The target is a DUF6881 domain-containing protein from Streptomyces.

Target sequence: MERAKFVEYWKVDWLHDFQNEPTRFYSEIGHDGYEVRKIQHYRDGRRLKADEFHESAEIGLSEIPVGAIEDVASQPDFAACLINREEFEQAWQSASWSTGVSGSPSKET

Starting nanobody, numbered sequentially along the chain: QLQLVESGGGLVQAGGSMRLSCAASRNLNNFIMGWHRQAPGKQRELVAKIFRESTDYADSVKGRFTISRDNTKNTVYLQMNSLKVEDTAVYYCAARYILGVHTYWGQGTQVTVSS

All structures and effects described here come from computation, not from experiment.

## Step 1: Positions 26 and 54

Two replacements in the binder, R to K at position 26 and S to I at position 54, are together predicted to impair binding. In the starting design, R26 in CDR1 rests against the target's E63, while S54 in CDR2 contacts target F18 and hydrogen-bonds to target E21. Isoleucine cannot make that bond, but the variant has no reliable pose, and the pair does not show which replacement matters. The starting design remains the reference, the best design so far.

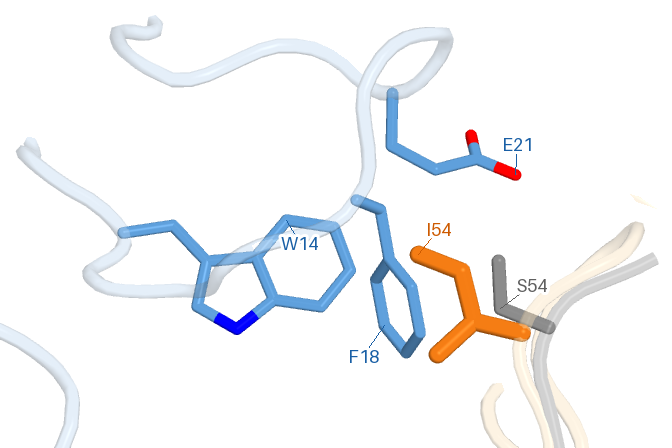
S to I at position 54, overlaid on the earlier pose, with the old side chain in gray, the new one in orange and target W14, F18 and E21 in blue. Throughout, dashed lines are the polar contacts of just the one model drawn; some don't hold up in repeat predictions, and the text doesn't count them.

## Step 2: Position 56

With D to L at position 56, the binder is predicted to bind more weakly. This CDR2 aspartate has no consistent partner on the target, and the variant cannot be placed with confidence, so the contacts do not explain the result. D56 stays.

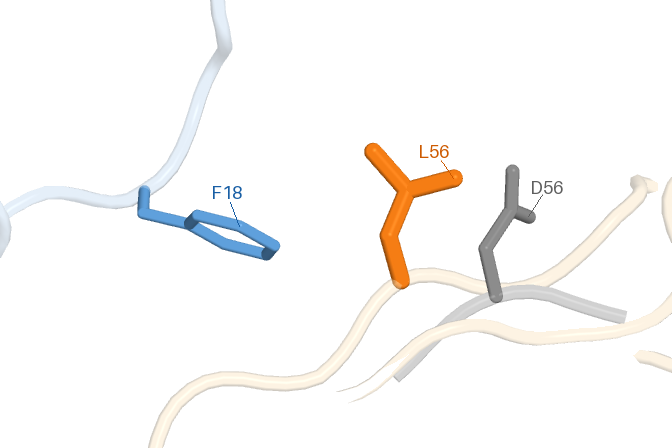
D to L at position 56, near target F18.

## Step 3: Position 54

S to F at position 54 is computed to be unfavorable. A second aromatic ring might seem a natural partner for the target's F18, but no dependable binding arrangement emerges. Phenylalanine lacks the hydroxyl that bonds to target E21 and may be too bulky here, and the reference keeps its serine.

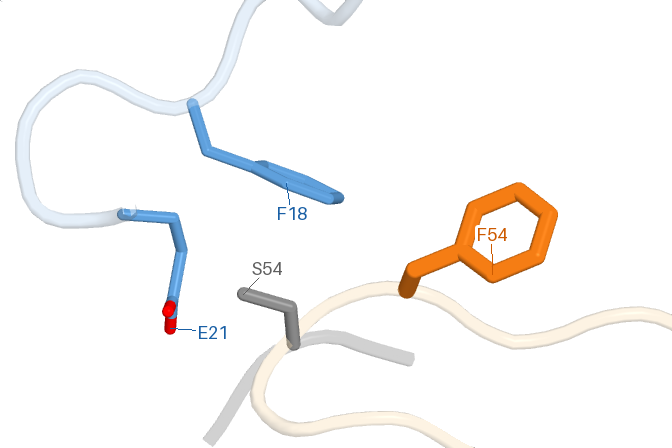
S to F at position 54, with target F18 and E21.

## Step 4: Position 97

Y to G at position 97 is predicted to impair binding severely. This CDR3 tyrosine hydrogen-bonds to the target's E35 and K38 and lies against its E35, S62, I64 and V66. Glycine removes the whole side chain and makes the loop more flexible, which probably explains why the variant finds no convincing pose. The replacement is dropped.

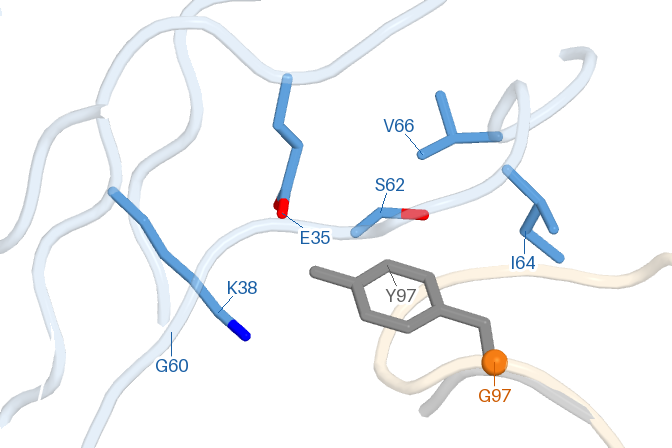
Y to G at position 97, overlaid on the earlier pose, among target E35, K38, G60, S62, I64 and V66.

## Step 5: Positions 31 and 54

Combining F to Y at position 31 with S to E at position 54 is computed to be unfavorable. In the reference, the binder's F31 in CDR1 touches target I64. The new contacts are uncertain, though glutamate at position 54 would bring a negative charge close to the target's acidic E21. Repulsion is plausible, but this step cannot separate the replacements, and the pair is set aside.

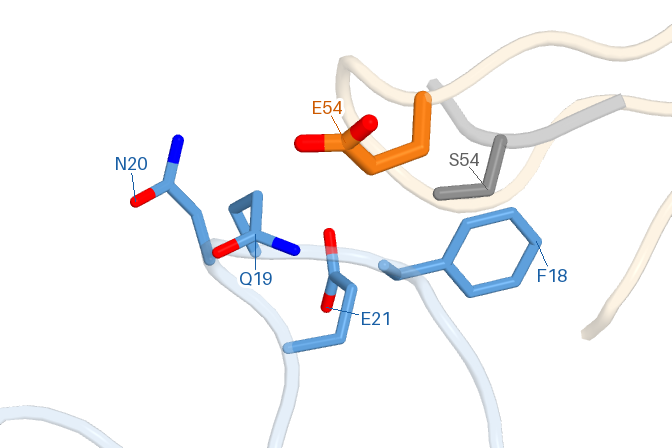
S to E at position 54, beside target F18, Q19, N20 and E21.

## Step 6: Position 52

R to Y at position 52 leaves predicted binding about the same. The CDR2 arginine forms a salt bridge with target E21 and hydrogen-bonds to the target backbone at A57 and E58. Tyrosine keeps a bond to the E58 backbone, adds one to target Q40 and rests against target E21 and P22. The binder's N29 also gains a bond to the backbone of target S56. These gains seem to offset the lost salt bridge, and the reference is unchanged.

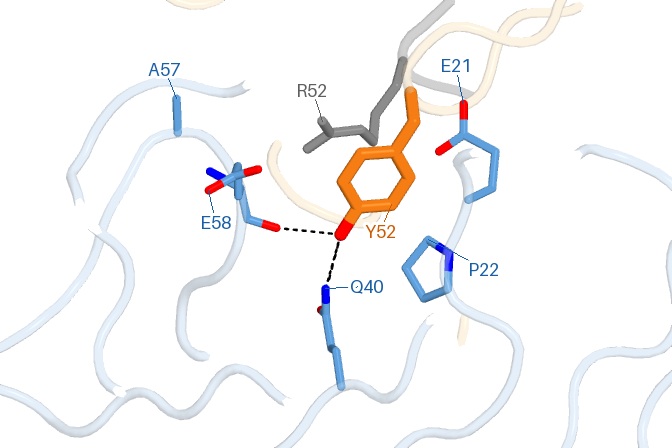
R to Y at position 52, with target E21, P22, Q40, A57 and E58.

## Step 7: Position 54

On its own, S to I at position 54 is predicted to impair binding. No trustworthy pose results, but losing the hydrogen bond to target E21 and adding a branched side chain are likely causes. Serine stays. This replacement could account for step 1 without any contribution from the lysine at position 26.

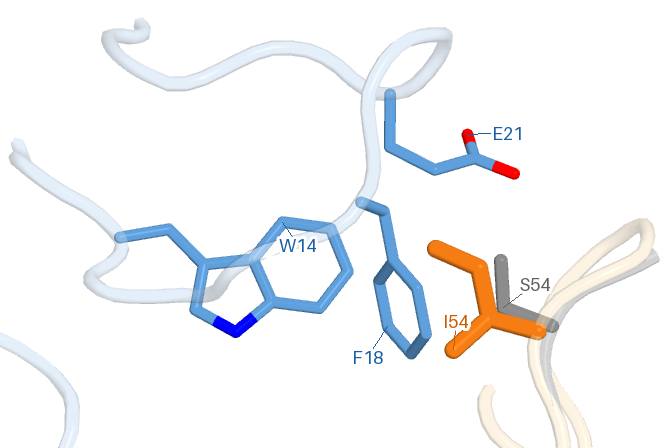
S to I at position 54, overlaid on the earlier pose, near target W14, F18 and E21.

## Step 8: Positions 52 and 99

A variant with R to N at position 52 and L to I at position 99 is predicted to bind more tightly. Asparagine gives up arginine's salt bridge and backbone bonds, but still touches target E21 and hydrogen-bonds to it. In CDR3, isoleucine keeps leucine's hydrophobic contacts with target V12 and F25 and also reaches target E35.

Elsewhere, the binder's Y97 gains a bond to the backbone of target S62 and loses contact with target I64, while its N29 loses a bond to the backbone of target A57. The loops may fit better overall, though neither replacement can take the credit alone. Both enter the new reference.

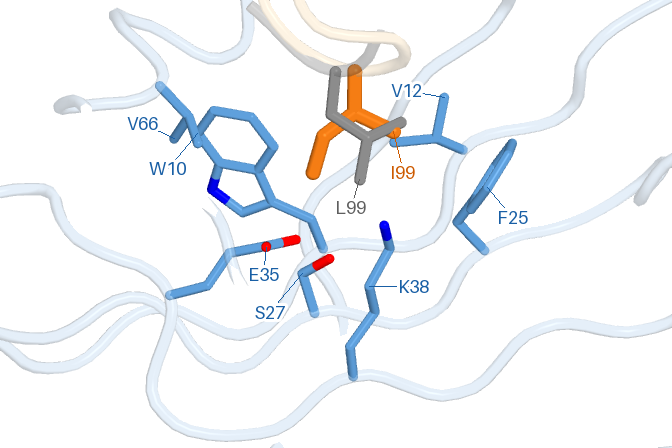
L to I at position 99, with nearby target residues including V12, F25 and E35.

## Step 9: Position 54

S to E at position 54, now alone, is computed to be unfavorable. Glutamate still touches target F18 but loses serine's contact and hydrogen bond with target E21, and a few contacts shift in the other loops. Isoleucine, phenylalanine and glutamate have all fared worse, which suggests that this site suits a small hydrogen-bond donor. S54 is retained.

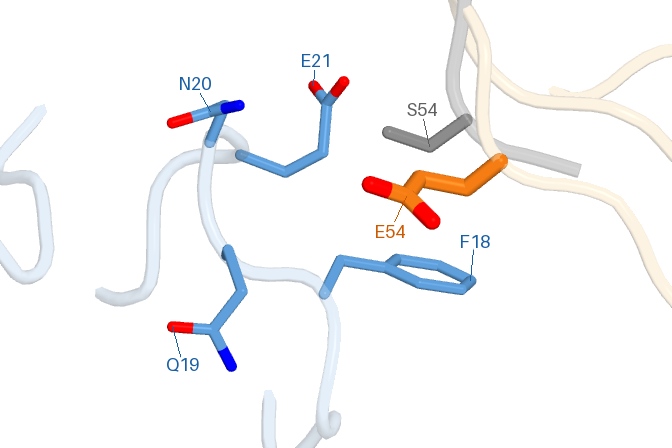
S to E at position 54, facing target F18, Q19, N20 and E21.

## Step 10: Positions 51 and 55

With F to L at position 51 and T to A at position 55, the binder is predicted to bind far more weakly. In the reference CDR2, F51 sits against target W14 and E21, whereas T55 only grazes target F18. Losing the aromatic ring beside the tryptophan is the likelier cause, although the replacements come together and the variant's pose is unresolved. Neither is kept.

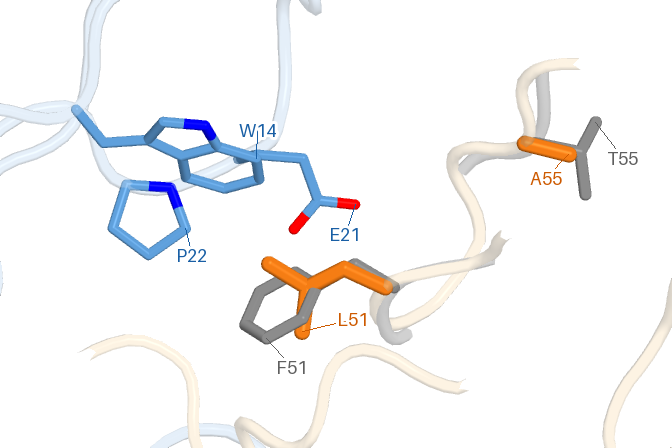
F to L at position 51 and T to A at position 55, with target W14, E21 and P22.

## Step 11: Position 31

F to Y at position 31 is predicted to improve binding. Tyrosine makes less contact with target I64 than phenylalanine does, while the binder's Y97 gains contact with target L61 and its I99 loses contact with target E35. These shifts offer no clear explanation. Y31 joins the reference, and the result points to the glutamate as the liability in step 5, although the background has since changed.

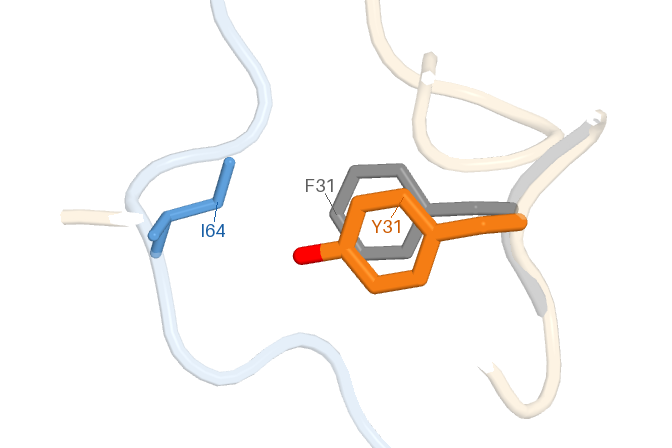
F to Y at position 31, next to target I64.

## Step 12: Positions 55 and 56

T to S at position 55 and D to E at position 56 are jointly computed to be favorable. Serine, like threonine, only brushes target F18, but glutamate settles against that ring, where aspartate has no steady contact. The binder's N30 also gains contact with target G60 and a bond to its backbone. Glutamate may help by adding reach while keeping the charge that leucine removes in step 2, but its effect is not isolated. Both replacements carry forward.

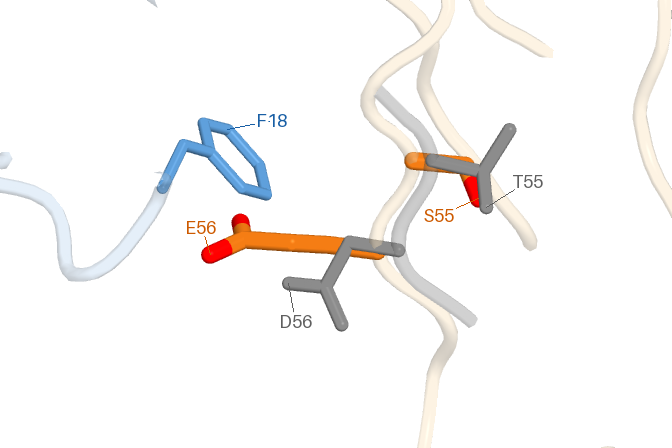
T to S at position 55 and D to E at position 56, beside target F18.

## Step 13: Position 97

After Y to W at position 97, the binder is predicted to bind more tightly. Tryptophan keeps the hydrogen bond to target E35 and lies along target G60, L61 and S62, giving up tyrosine's bonds to K38 and the target backbone. Among other shifts, the binder's V101 gains a backbone-to-backbone bond with target V66, and its N30 loses hold of target G60.

Taken with the glycine result, this suggests that a broad ring able to donate a bond to E35 matters more than keeping every polar contact. W97 becomes part of the reference.

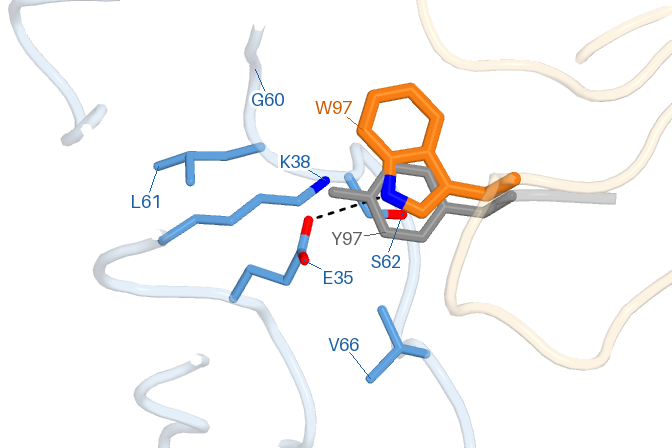
Y to W at position 97, among target E35, K38, G60, L61, S62 and V66.

## Step 14: Positions 29 and 99

N to M at position 29, paired with I to V at position 99, is predicted to impair binding. Methionine in CDR1 touches target A57 just as asparagine does. Valine keeps target F25 but trades contact with target E35 for W10. The smaller side chain may fill this largely hydrophobic site less well, though methionine could also contribute. The reference stands.

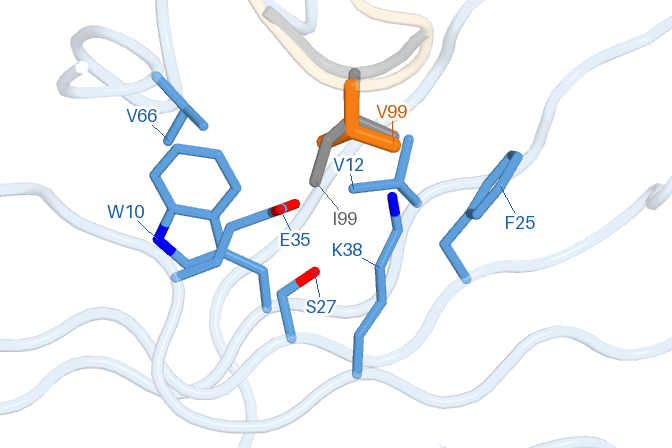
I to V at position 99, with nearby target residues including W10, F25 and E35.

## Step 15: Positions 26 and 51

R to Q at position 26 with F to T at position 51 is computed to be strongly unfavorable. Glutamine cannot form the salt bridge that the binder's R26 now makes with target E63, and threonine offers no ring to target W14. The complex cannot be modelled confidently, and the pair is discarded. As in step 10, a large predicted loss accompanies the removal of F51, without isolating it.

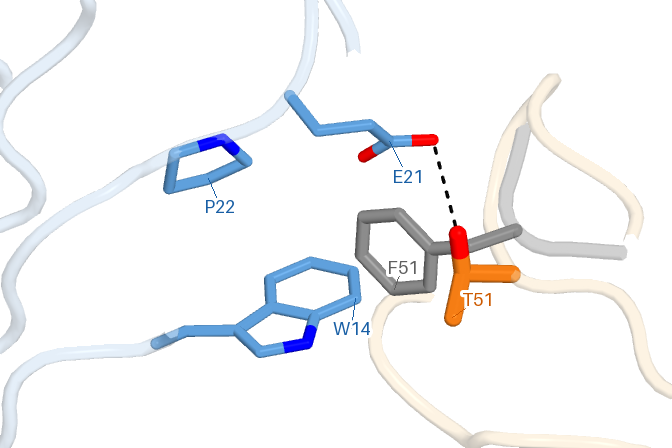
F to T at position 51, with target W14, E21 and P22.

## Step 16: Positions 26 and 53

The variant carrying R to Y at position 26 and E to A at position 53 is predicted to bind much more weakly. Tyrosine still touches target E63 but loses the salt bridge, while position 53 in CDR2 makes only glancing contact with target E21 either way. In CDR3, the binder's R96 loses its packing against target Q75, and its G100 loses a backbone bond to the same residue. Either the missing charge pair or these distant shifts could be responsible. Neither replacement is adopted.

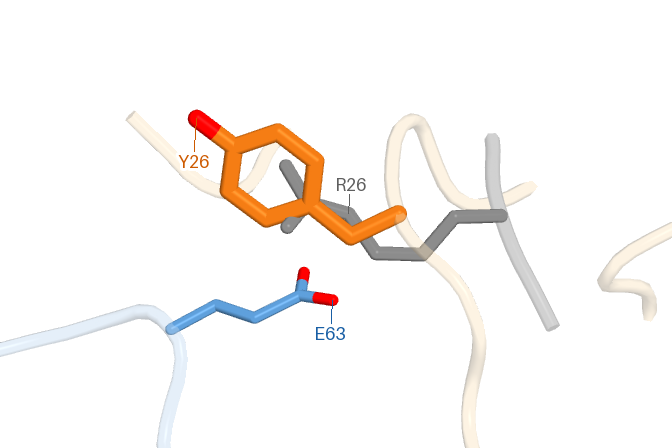
R to Y at position 26, beside target E63.

## Step 17: Position 30

N to T at position 30 is predicted to impair binding greatly. The CDR1 asparagine lies against target I59, and the threonine variant yields no credible pose. Branching close to the backbone may disturb the loop, but the contact alone does not explain so large an effect. N30 stays.

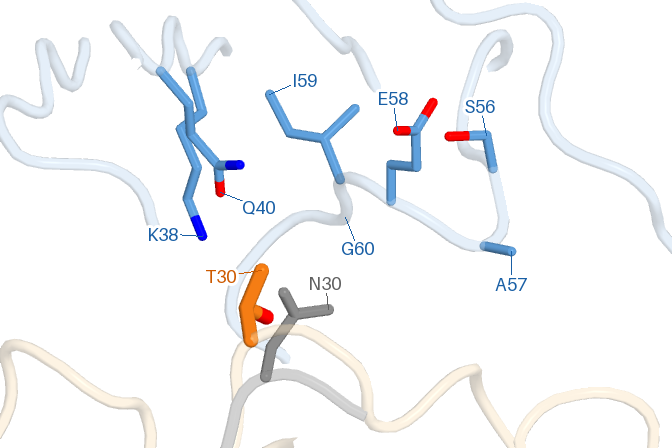
N to T at position 30, with nearby target residues including A57, E58, I59 and G60.

## The final design

The best design overall is the reference from step 13: QLQLVESGGGLVQAGGSMRLSCAASRNLNNYIMGWHRQAPGKQRELVAKIFNESSEYADSVKGRFTISRDNTKNTVYLQMNSLKVEDTAVYYCAARWIIGVHTYWGQGTQVTVSS

It carries Y31, N52, S55, E56, W97 and I99 as replacements. It is predicted to bind far more tightly than the starting nanobody, with a confidently modelled interface.

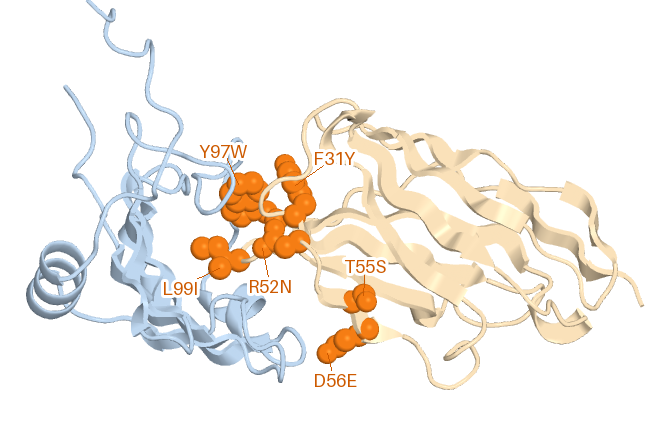
The final complex, with the target in pale blue, the binder in pale orange and side chains that differ from the start as orange spheres.

## What this target wants

In CDR3, the predictions favor a large aromatic hydrogen-bond donor at position 97, with tryptophan the best of those tried. Hydrophobic neighbors extend the interface: I98 meets target W14, F25 and F78, I99 meets target F25 and E35, and V101 meets target D71 and V72. Positions 98 and 101 are never varied, so their roles rest on modelled contacts alone.

In CDR2, the favored pattern is an aromatic F51 against target W14, a small S54 bonding to target E21, and an acidic residue at position 56. Position 52 accepts several hydrogen-bonding side chains and does not appear to need a positive charge. In CDR1, the predictions favor N30 and Y31, and probably R26 opposite target E63, although positions 26 and 51 change only in paired replacements.

The predictions argue against bulky or acidic residues at position 54, leucine at position 56, threonine at position 30, and removing the aromatic ring at position 97 or, most likely, position 51.